The target was a Mut7-C RNAse domain-containing protein from unclassified Nitrospinota.

Target sequence: MKFIVDLTMGRLAKWLRIAGYDTVFYNSANLDKLIEIASKEGRMILTRNSGFIKKKKKTFEEKGIPFLLLTSDRVEDQLKGVAANFKLNLKGNPFTLCIDCNKPLVKISKEDVAGKVPEFVYQNYNEFVQCSNCKKIFWGGTHKERMEGIIKAVIEN

Starting minibinder sequence: MSEEEEEEEEEEEMSEEEEAEQLKNLLEFLAKMNSIRDAIEILEYIESQGTVIMFVDGKLRLYTLNKAVLRLLIRALKEAEKEEEEEEEQ

Modelled complex:
């Protein structure tokens, strides 16, 4: 299941990527291009722009593009709404996509992380992943801890 | 014909409530650091990365705070670090 979001929803895109869902952040005003990407790549449109939905609903229906209008400006509410509406599997593959690049993350040894993260992080964390594209390093717990962390963030906030 | 009019688009803004909540959570985390220097290093990392994810007390946190806010915090902590060092040297 793949998503595309408009320029008002960049933080939601990052959270969807954390949960392992391929999500394009379309950071541009050209909404016709956004529709083209959604159609060609089989992506669901997530937006807060009700005018966009009103003007283009017929086009979405003709092209078979799923969409969801989100009304909250709080990212936690937005994520809850998407998860409920599309029945997202929160136990899927978290921490598999880069929050910035939308590209695969790969496991990296703690020895290879030395000097590349804050010393407190290096001393207190043992599990690291790295973006295959931008090489940015992320740290997290085990698979179980990552799943529980996402659930807590969605449910408790 | 298409009557699509592209209004001036609003860039994404965090709600004031979300900003306050992120700031509160970050400050609580920083207060648990072993030293002011550790807190400064975390803030500088967040500023340099733009967005960070970390586990704090078993919870997953996403920090997307405004760079201006982060820089003000860093400056305040560096001033506190200097004051502490000067008092110890006196």
């Amino acid at each position: 299941m793949k998503f595309i979001v408009d320029l008002t929803m960049g933080r939601l895109a990052k959270w969807l990527r954390i949960a392992g869902y391929d999500t394009v952040f379309y950071n541009s005003a050209n909404l016709d291009k956004l529709i083209e990407i959604a159609s060609k790549e089989g992506r669901m449109i997530l937006t807060r722009n009700s005018g966009f939905i009103k003007k283009k609903k017929k086009t979405f229906e003709e092209k078979g593009i799923p969409f969801l209008l989100l009304t909250s400006d709080r990212v936690e509410d937005q994520l809850k709404g998407v998860a409920a509406n599309f029945k997202l599997n929160l136990k899927g593959n978290p921490f598999t996509l880069c929050i910035d690049c939308n590209k695969p993350l790969v496991k990296i040894s703690k020895e290879d992380v030395a000097g590349k993260v804050p010393e407190f992080v290096y001393q207190n964390y043992n599990e690291f992943v790295q973006c295959s594209n931008c090489k940015k390093i992320f740290w997290g717990g085990t698979h179980k801890e990552r799943m529980e962390g996402i659930i807590k963030a969605v449910i408790e906030n | 014909m298409s009557e699509e009019e592209e209004e001036e688009e609003e860039e994404e803004e965090m709600s004031e409530e979300e900003e306050a909540e992120q700031l509160k959570n970050l400050l609580e985390f920083l207060a648990k650091m072993n030293s002011i220097r550790d807190a400064i290093e975390i803030l500088e990392y967040i500023e340099s990365q733009g967005t960070v994810i970390m586990f704090v007390d078993g919870k997953l946190r996403l920090y997307t705070l405004n760079k201006a806010v982060l820089r003000l915090l860093i400056r305040a902590l560096k001033e506190a670090e200097k004051e502490e060092e000067e008092e110890e040297e006196q």

All structures and binding effects described here were computed, and none was measured.

The T51S variant showed improved predicted binding to the target. In a binder loop, Thr51 had hydrogen-bonded to target Lys14 and, through its backbone, to Lys136. Serine kept these bonds but, lacking the methyl group, no longer touched target Ile99. Nearby, binder Ile53 gained contact with target Trp15 and Phe138, so the smaller residue may have let the adjoining strand settle more closely. This candidate became the working design.

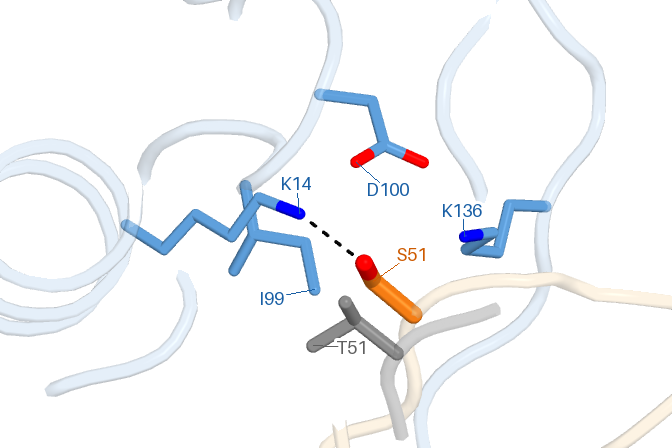
T51S is shown with target Lys14, Ile99, Asp100 and Lys136, with the old side chain in gray, the new one in orange and target residues in blue. These views use one predicted model apiece and draw its polar contacts as dashes; the discussion ignores those that don't recur across predictions.

With F29Y added, the complex was predicted to be tighter than with the working design. Phe29, in the binder's second helix, had rested against target Phe120, which tyrosine only grazed. The local contacts therefore did not explain the gain, although elsewhere binder Leu60 formed a backbone hydrogen bond with target Gly149. The replacement was kept.

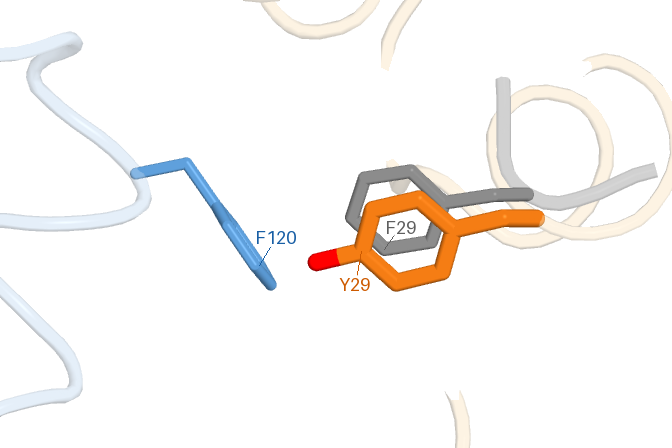
F29Y is shown with target Phe120.

A binder carrying I42F/I53A/M54F/V56H was expected to outperform the working design. In the third helix, Ile42 had touched target Pro118, and phenylalanine reached Val121 and Trp139 as well. In the first strand, Ala53 retained contact with target Ile18, Ile99 and Phe138 but gave up Trp15, while Phe54 added target Tyr125 to the Trp139 contact that methionine had made. His56 packed against and hydrogen-bonded to target Tyr125, where valine had made no lasting contact.

The binder also shifted: its Tyr29 now hydrogen-bonded to target Tyr125, and its Phe55 paired backbone to backbone with target Trp139. The new rings plausibly covered this aromatic surface more fully, but the comparison could not apportion the credit. All four replacements were carried forward.

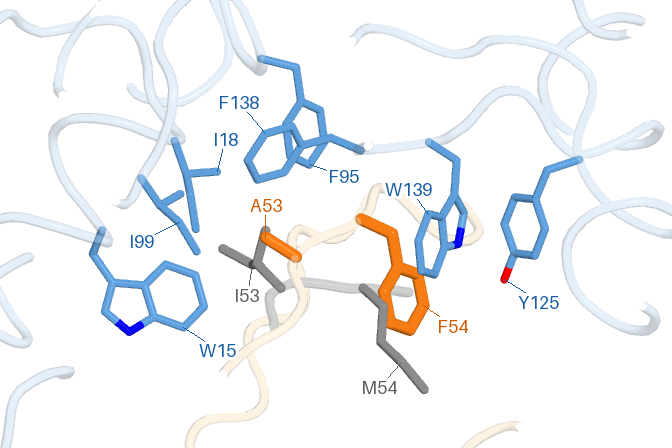
I53A/M54F is shown with target Trp15, Ile18, Phe95, Ile99, Tyr125, Phe138 and Trp139.

After Q49E, the predicted affinity for the target was about the same. Gln49, in the binder's third helix, had bonded to target Lys136 through its backbone. Glutamate preserved that bond and added a salt bridge to the same lysine. Such charge pairs often yield little because both partners must shed water, which may have applied here. The working design kept glutamine.

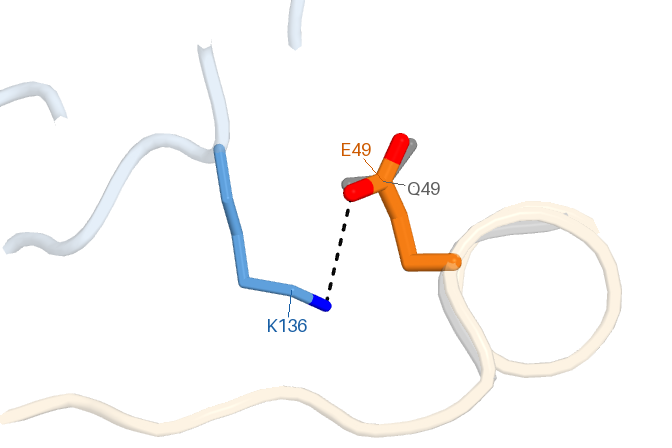
Q49E is shown with target Lys136.

For mutant H56F, computed target binding was diminished. Binder His56 had both packed against target Tyr125 and hydrogen-bonded to it, whereas phenylalanine, whose ring has no polar atom, scarcely reached it. Binder Tyr29 and Phe54 lost their hold on the same tyrosine, and new contacts by binder Phe55 evidently did not compensate. Histidine thus seemed to help organize this cluster, and it was retained.

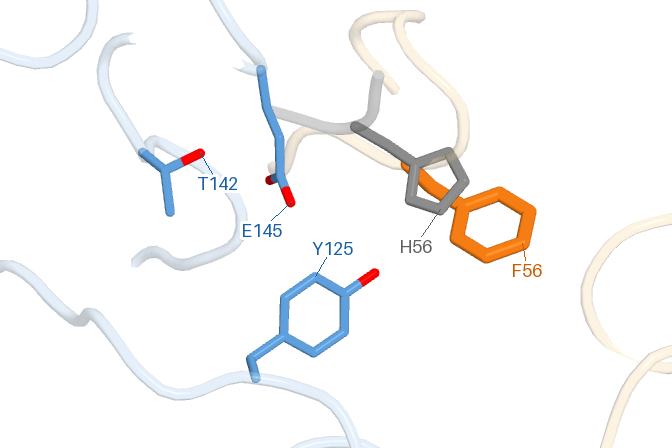
H56F is shown with target Tyr125, Thr142 and Glu145.

Given E4I/E7D/E9D/E13D, the binder was predicted to bind the target much as before. All four positions lay in its acidic first helix, and residues 4, 7 and 9 had no persistent target contact before or after. Glu13 had brushed target Arg11, and Asp13 formed a backbone hydrogen bond to it, with no apparent benefit. The candidate was set aside.

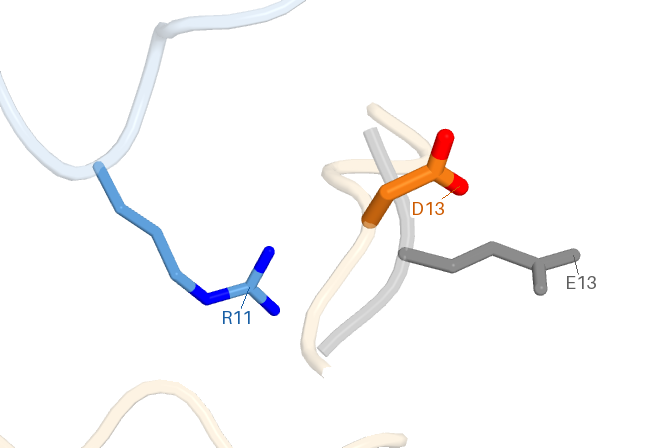
E13D is shown with target Arg11.

The E4N variant showed essentially unchanged binding in the prediction. Neither glutamate nor asparagine at this position near the binder's amino terminus engaged the target, so removing the charge presumably mattered little. The working design stayed as it was.

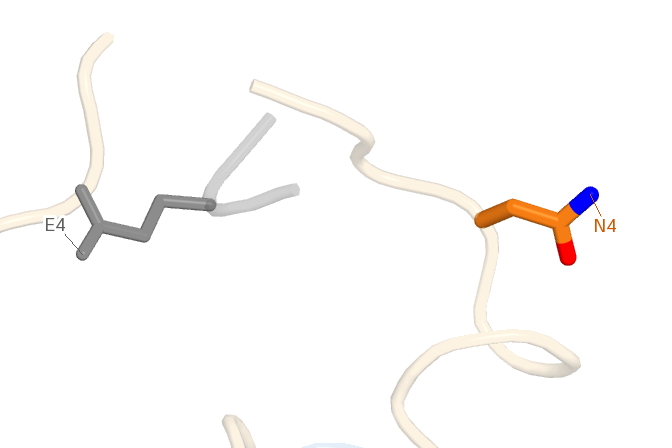
E4N is shown with the old binder laid onto the new pose and no target residue near enough to draw.

The modelled complex bearing E4N/E7F/M14D/S51Y was far looser than that of the working design. Binder residues 4 and 7 had been free of the target; Asn4 now grazed target Ala29 and Asn49, and Phe7 lay against target Arg48 and Asn49. Binder loop residue Met14 had packed on target Arg11, but aspartate sat beside target Asp73, bringing negative charges together. Binder Tyr51 lost serine's hydrogen bonds to target Lys136, instead bonding to Asp100 and lying against Ile99, Lys136 and Phe138.

Since E4N alone had been neutral, charge repulsion at position 14 and bulk at position 51 were reasonable suspects, though neither was tested alone. None of these replacements was kept.

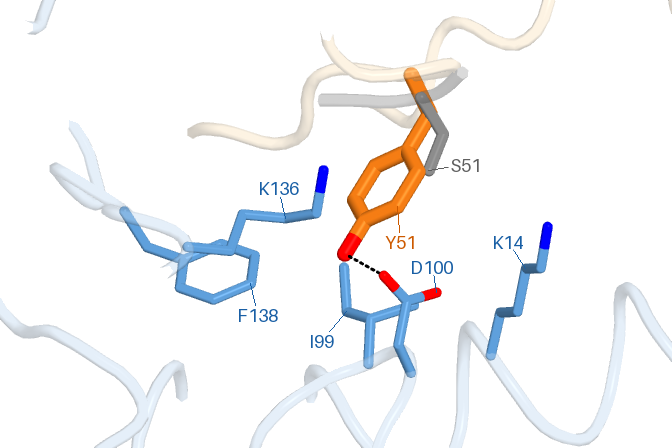
S51Y is shown with target Lys14, Ile99, Asp100, Lys136 and Phe138.

With E9Q/E12R/V52A/L60K, the working design was expected to remain by far the better binder. The candidate yielded no reliable bound structure, so only the former contacts offered clues. Binder Glu9 had made none, Glu12 had formed a salt bridge with target Arg11, and Val52 had lightly touched target Trp139. Leu60, in the binder's second strand, had lain against target Trp15, Ile18, Pro94 and Phe95. A lysine on that hydrophobic patch, an arginine facing target Arg11 or a weakened strand at position 52 could each have contributed. The candidate was discarded.

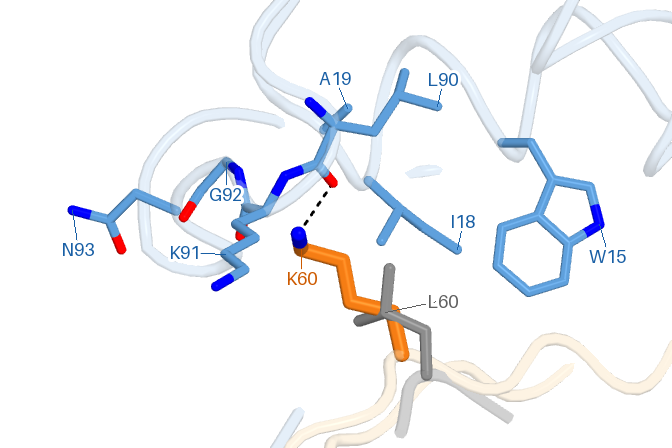
L60K is shown with target Trp15, Ile18, Ala19, Leu90, Lys91, Gly92 and Asn93.

After E41N, the computed affinity was little changed. Glu41, in the binder's third helix, had packed against target Pro118 and hydrogen-bonded to the backbone of Glu119. The shorter asparagine lost the bond and only skimmed the proline, and binder Phe42 also lost contact with that proline. These contacts appeared dispensable, but with no gain the working design kept glutamate.

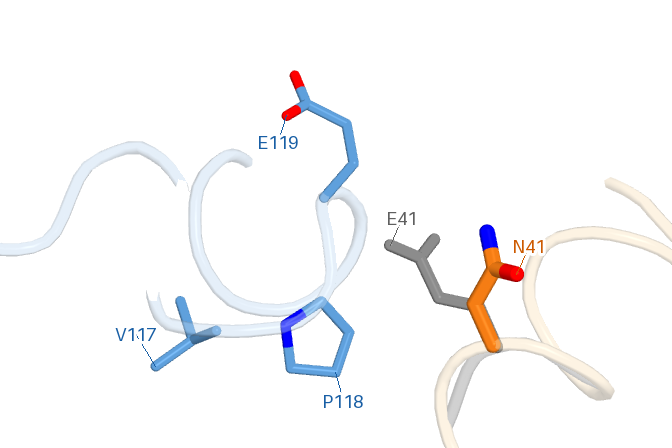
E41N is shown with target Val117, Pro118 and Glu119.

For mutant V52K, predicted target binding was greatly diminished, and no bound arrangement could be modelled with confidence. Binder Val52 had made only slight contact with target Trp139, hardly enough to explain the loss. Valine's branched side chain favors strands, however, and it may have supported the binder's first strand where that met the target. The earlier candidate containing V52A was consistent with this reading. Valine was retained.

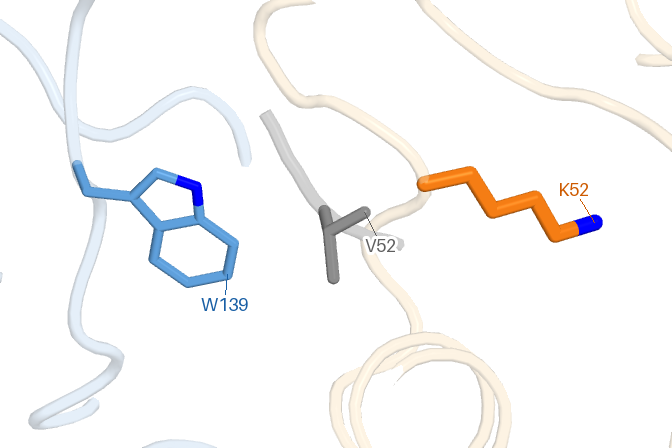
V52K is shown with target Trp139.

When given E12Y, the binder was predicted to bind the target about equally well. Glu12, in its first helix, had touched target Thr8, Met9 and Arg11, hydrogen-bonded to the backbone of Gly10 and Arg11, and paired with the charge of Arg11. Tyrosine maintained none of this, suggesting that the network contributed little and that its loss alone had not caused the earlier result with E12R. The replacement was not adopted.

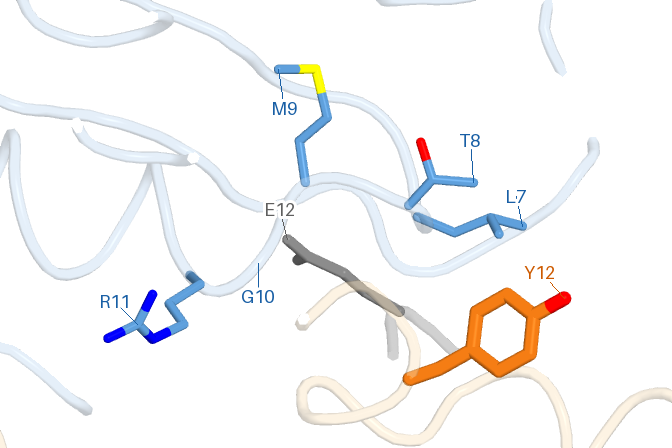
E12Y is shown with target Leu7, Thr8, Met9, Gly10 and Arg11.

The E13D/L60T/T64D/E89G variant showed improved binding in the computation. Binder Thr64, in the loop after the second strand, had only brushed target Arg11, whereas aspartate formed salt bridges with Arg11 and Lys14. Binder Thr60 kept leucine's contacts with target Trp15, Ile18 and Phe95 but let go of Pro94. Binder residue 13 traded a faint contact with target Arg11 for faint ones with Leu7 and Thr8, and residue 89 stayed clear of the target. Placing an acid beside these basic residues was the most plausible source of the gain, although it was not isolated. This candidate became the working design.

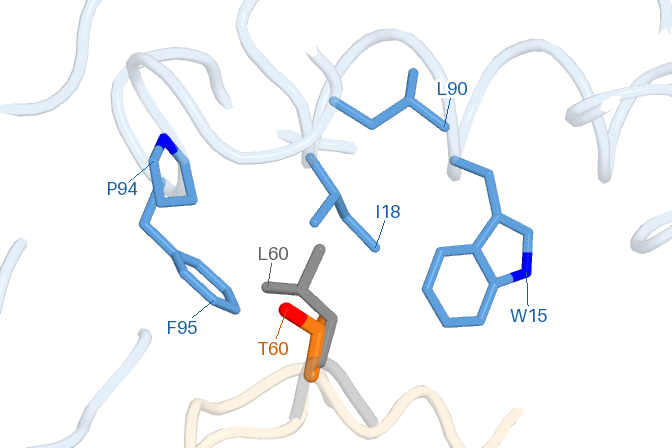
L60T is shown with target Trp15, Ile18, Leu90, Pro94 and Phe95.

The complex bearing K67R was predicted to be about as tight as that of the working design. This exchange in the binder's fourth helix conserved the positive charge, and neither side chain held on to the target. Lysine stayed.

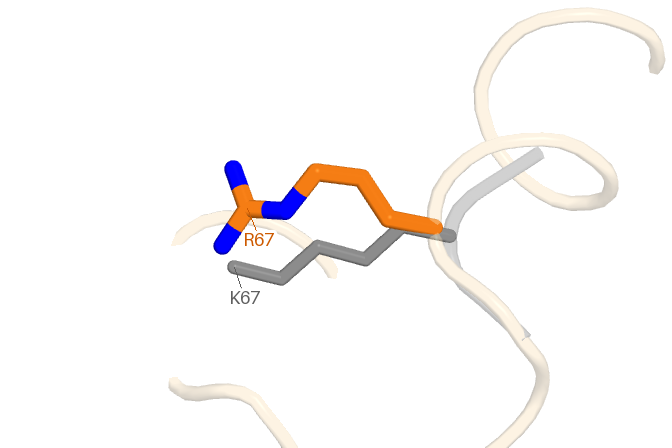
K67R is shown with no target residue close enough to draw.

A binder carrying E19R was expected to match the working design. The replacement reversed a charge in the second helix, but neither residue made lasting contact with the target, which probably explained the indifference. It was not carried forward.

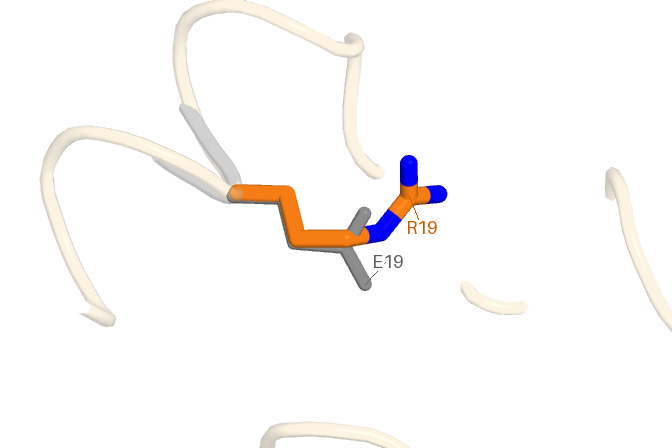
E19R is shown with no nearby target residue to draw.

After F42I, which restored the starting residue, the predicted affinity was much lower. Binder Phe42 had spanned target Pro118, Val121 and Trp139. Isoleucine touched Pro118 and Phe120 but reached neither Val121 nor Trp139, and binder Val52 also lost contact with that tryptophan. This single reversal indicated that the large ring mattered in the working design, probably by filling the space among those target residues. Phenylalanine was retained.

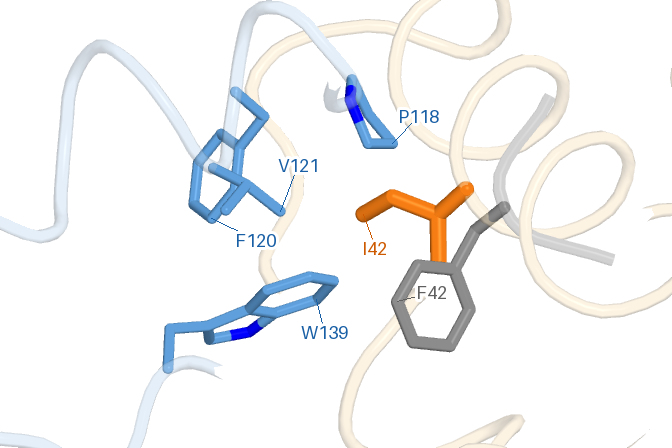
F42I is shown with target Pro118, Phe120, Val121 and Trp139.

The best design overall was therefore E13D/F29Y/I42F/T51S/I53A/M54F/V56H/L60T/T64D/E89G, which had a confidently modelled interface and was predicted to bind far better than the starting minibinder.

Final sequence: MSEEEEEEEEEEDMSEEEEAEQLKNLLEYLAKMNSIRDAIEFLEYIESQGSVAFFHDGKTRLYDLNKAVLRLLIRALKEAEKEEEEEEGQ

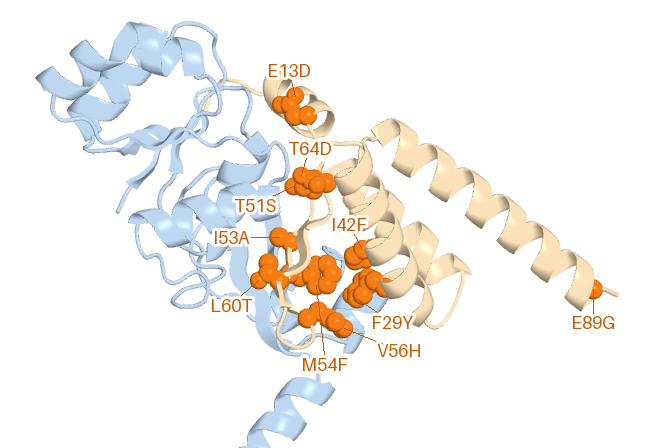
The whole final complex is shown with the target in pale blue, the binder in pale orange and side chains that differ from the start as orange spheres.

For this target, the predictions favored a large aromatic side chain at binder position 42, against target Pro118, Val121 and Trp139. Around target Tyr125 they favored rings able to hydrogen-bond, namely binder His56 and Tyr29, accompanied by Phe54. They also favored a small hydroxyl side chain at binder position 51, near target Lys136, and valine at 52, in the strand that paired with target Trp139.

With less certainty, because the replacements came in groups, the predictions favored uncharged residues at binder positions 53 and 60, over the target's hydrophobic patch around Ile18 and Phe95, and an acid at 64, facing target Arg11 and Lys14. They argued against isoleucine at binder position 42, lysine at 52 and phenylalanine at 56, and more tentatively against aspartate at 14, tyrosine at 51 and lysine at 60. Changing residues away from the interface, or adding a salt bridge from binder position 49, offered no predicted advantage by itself.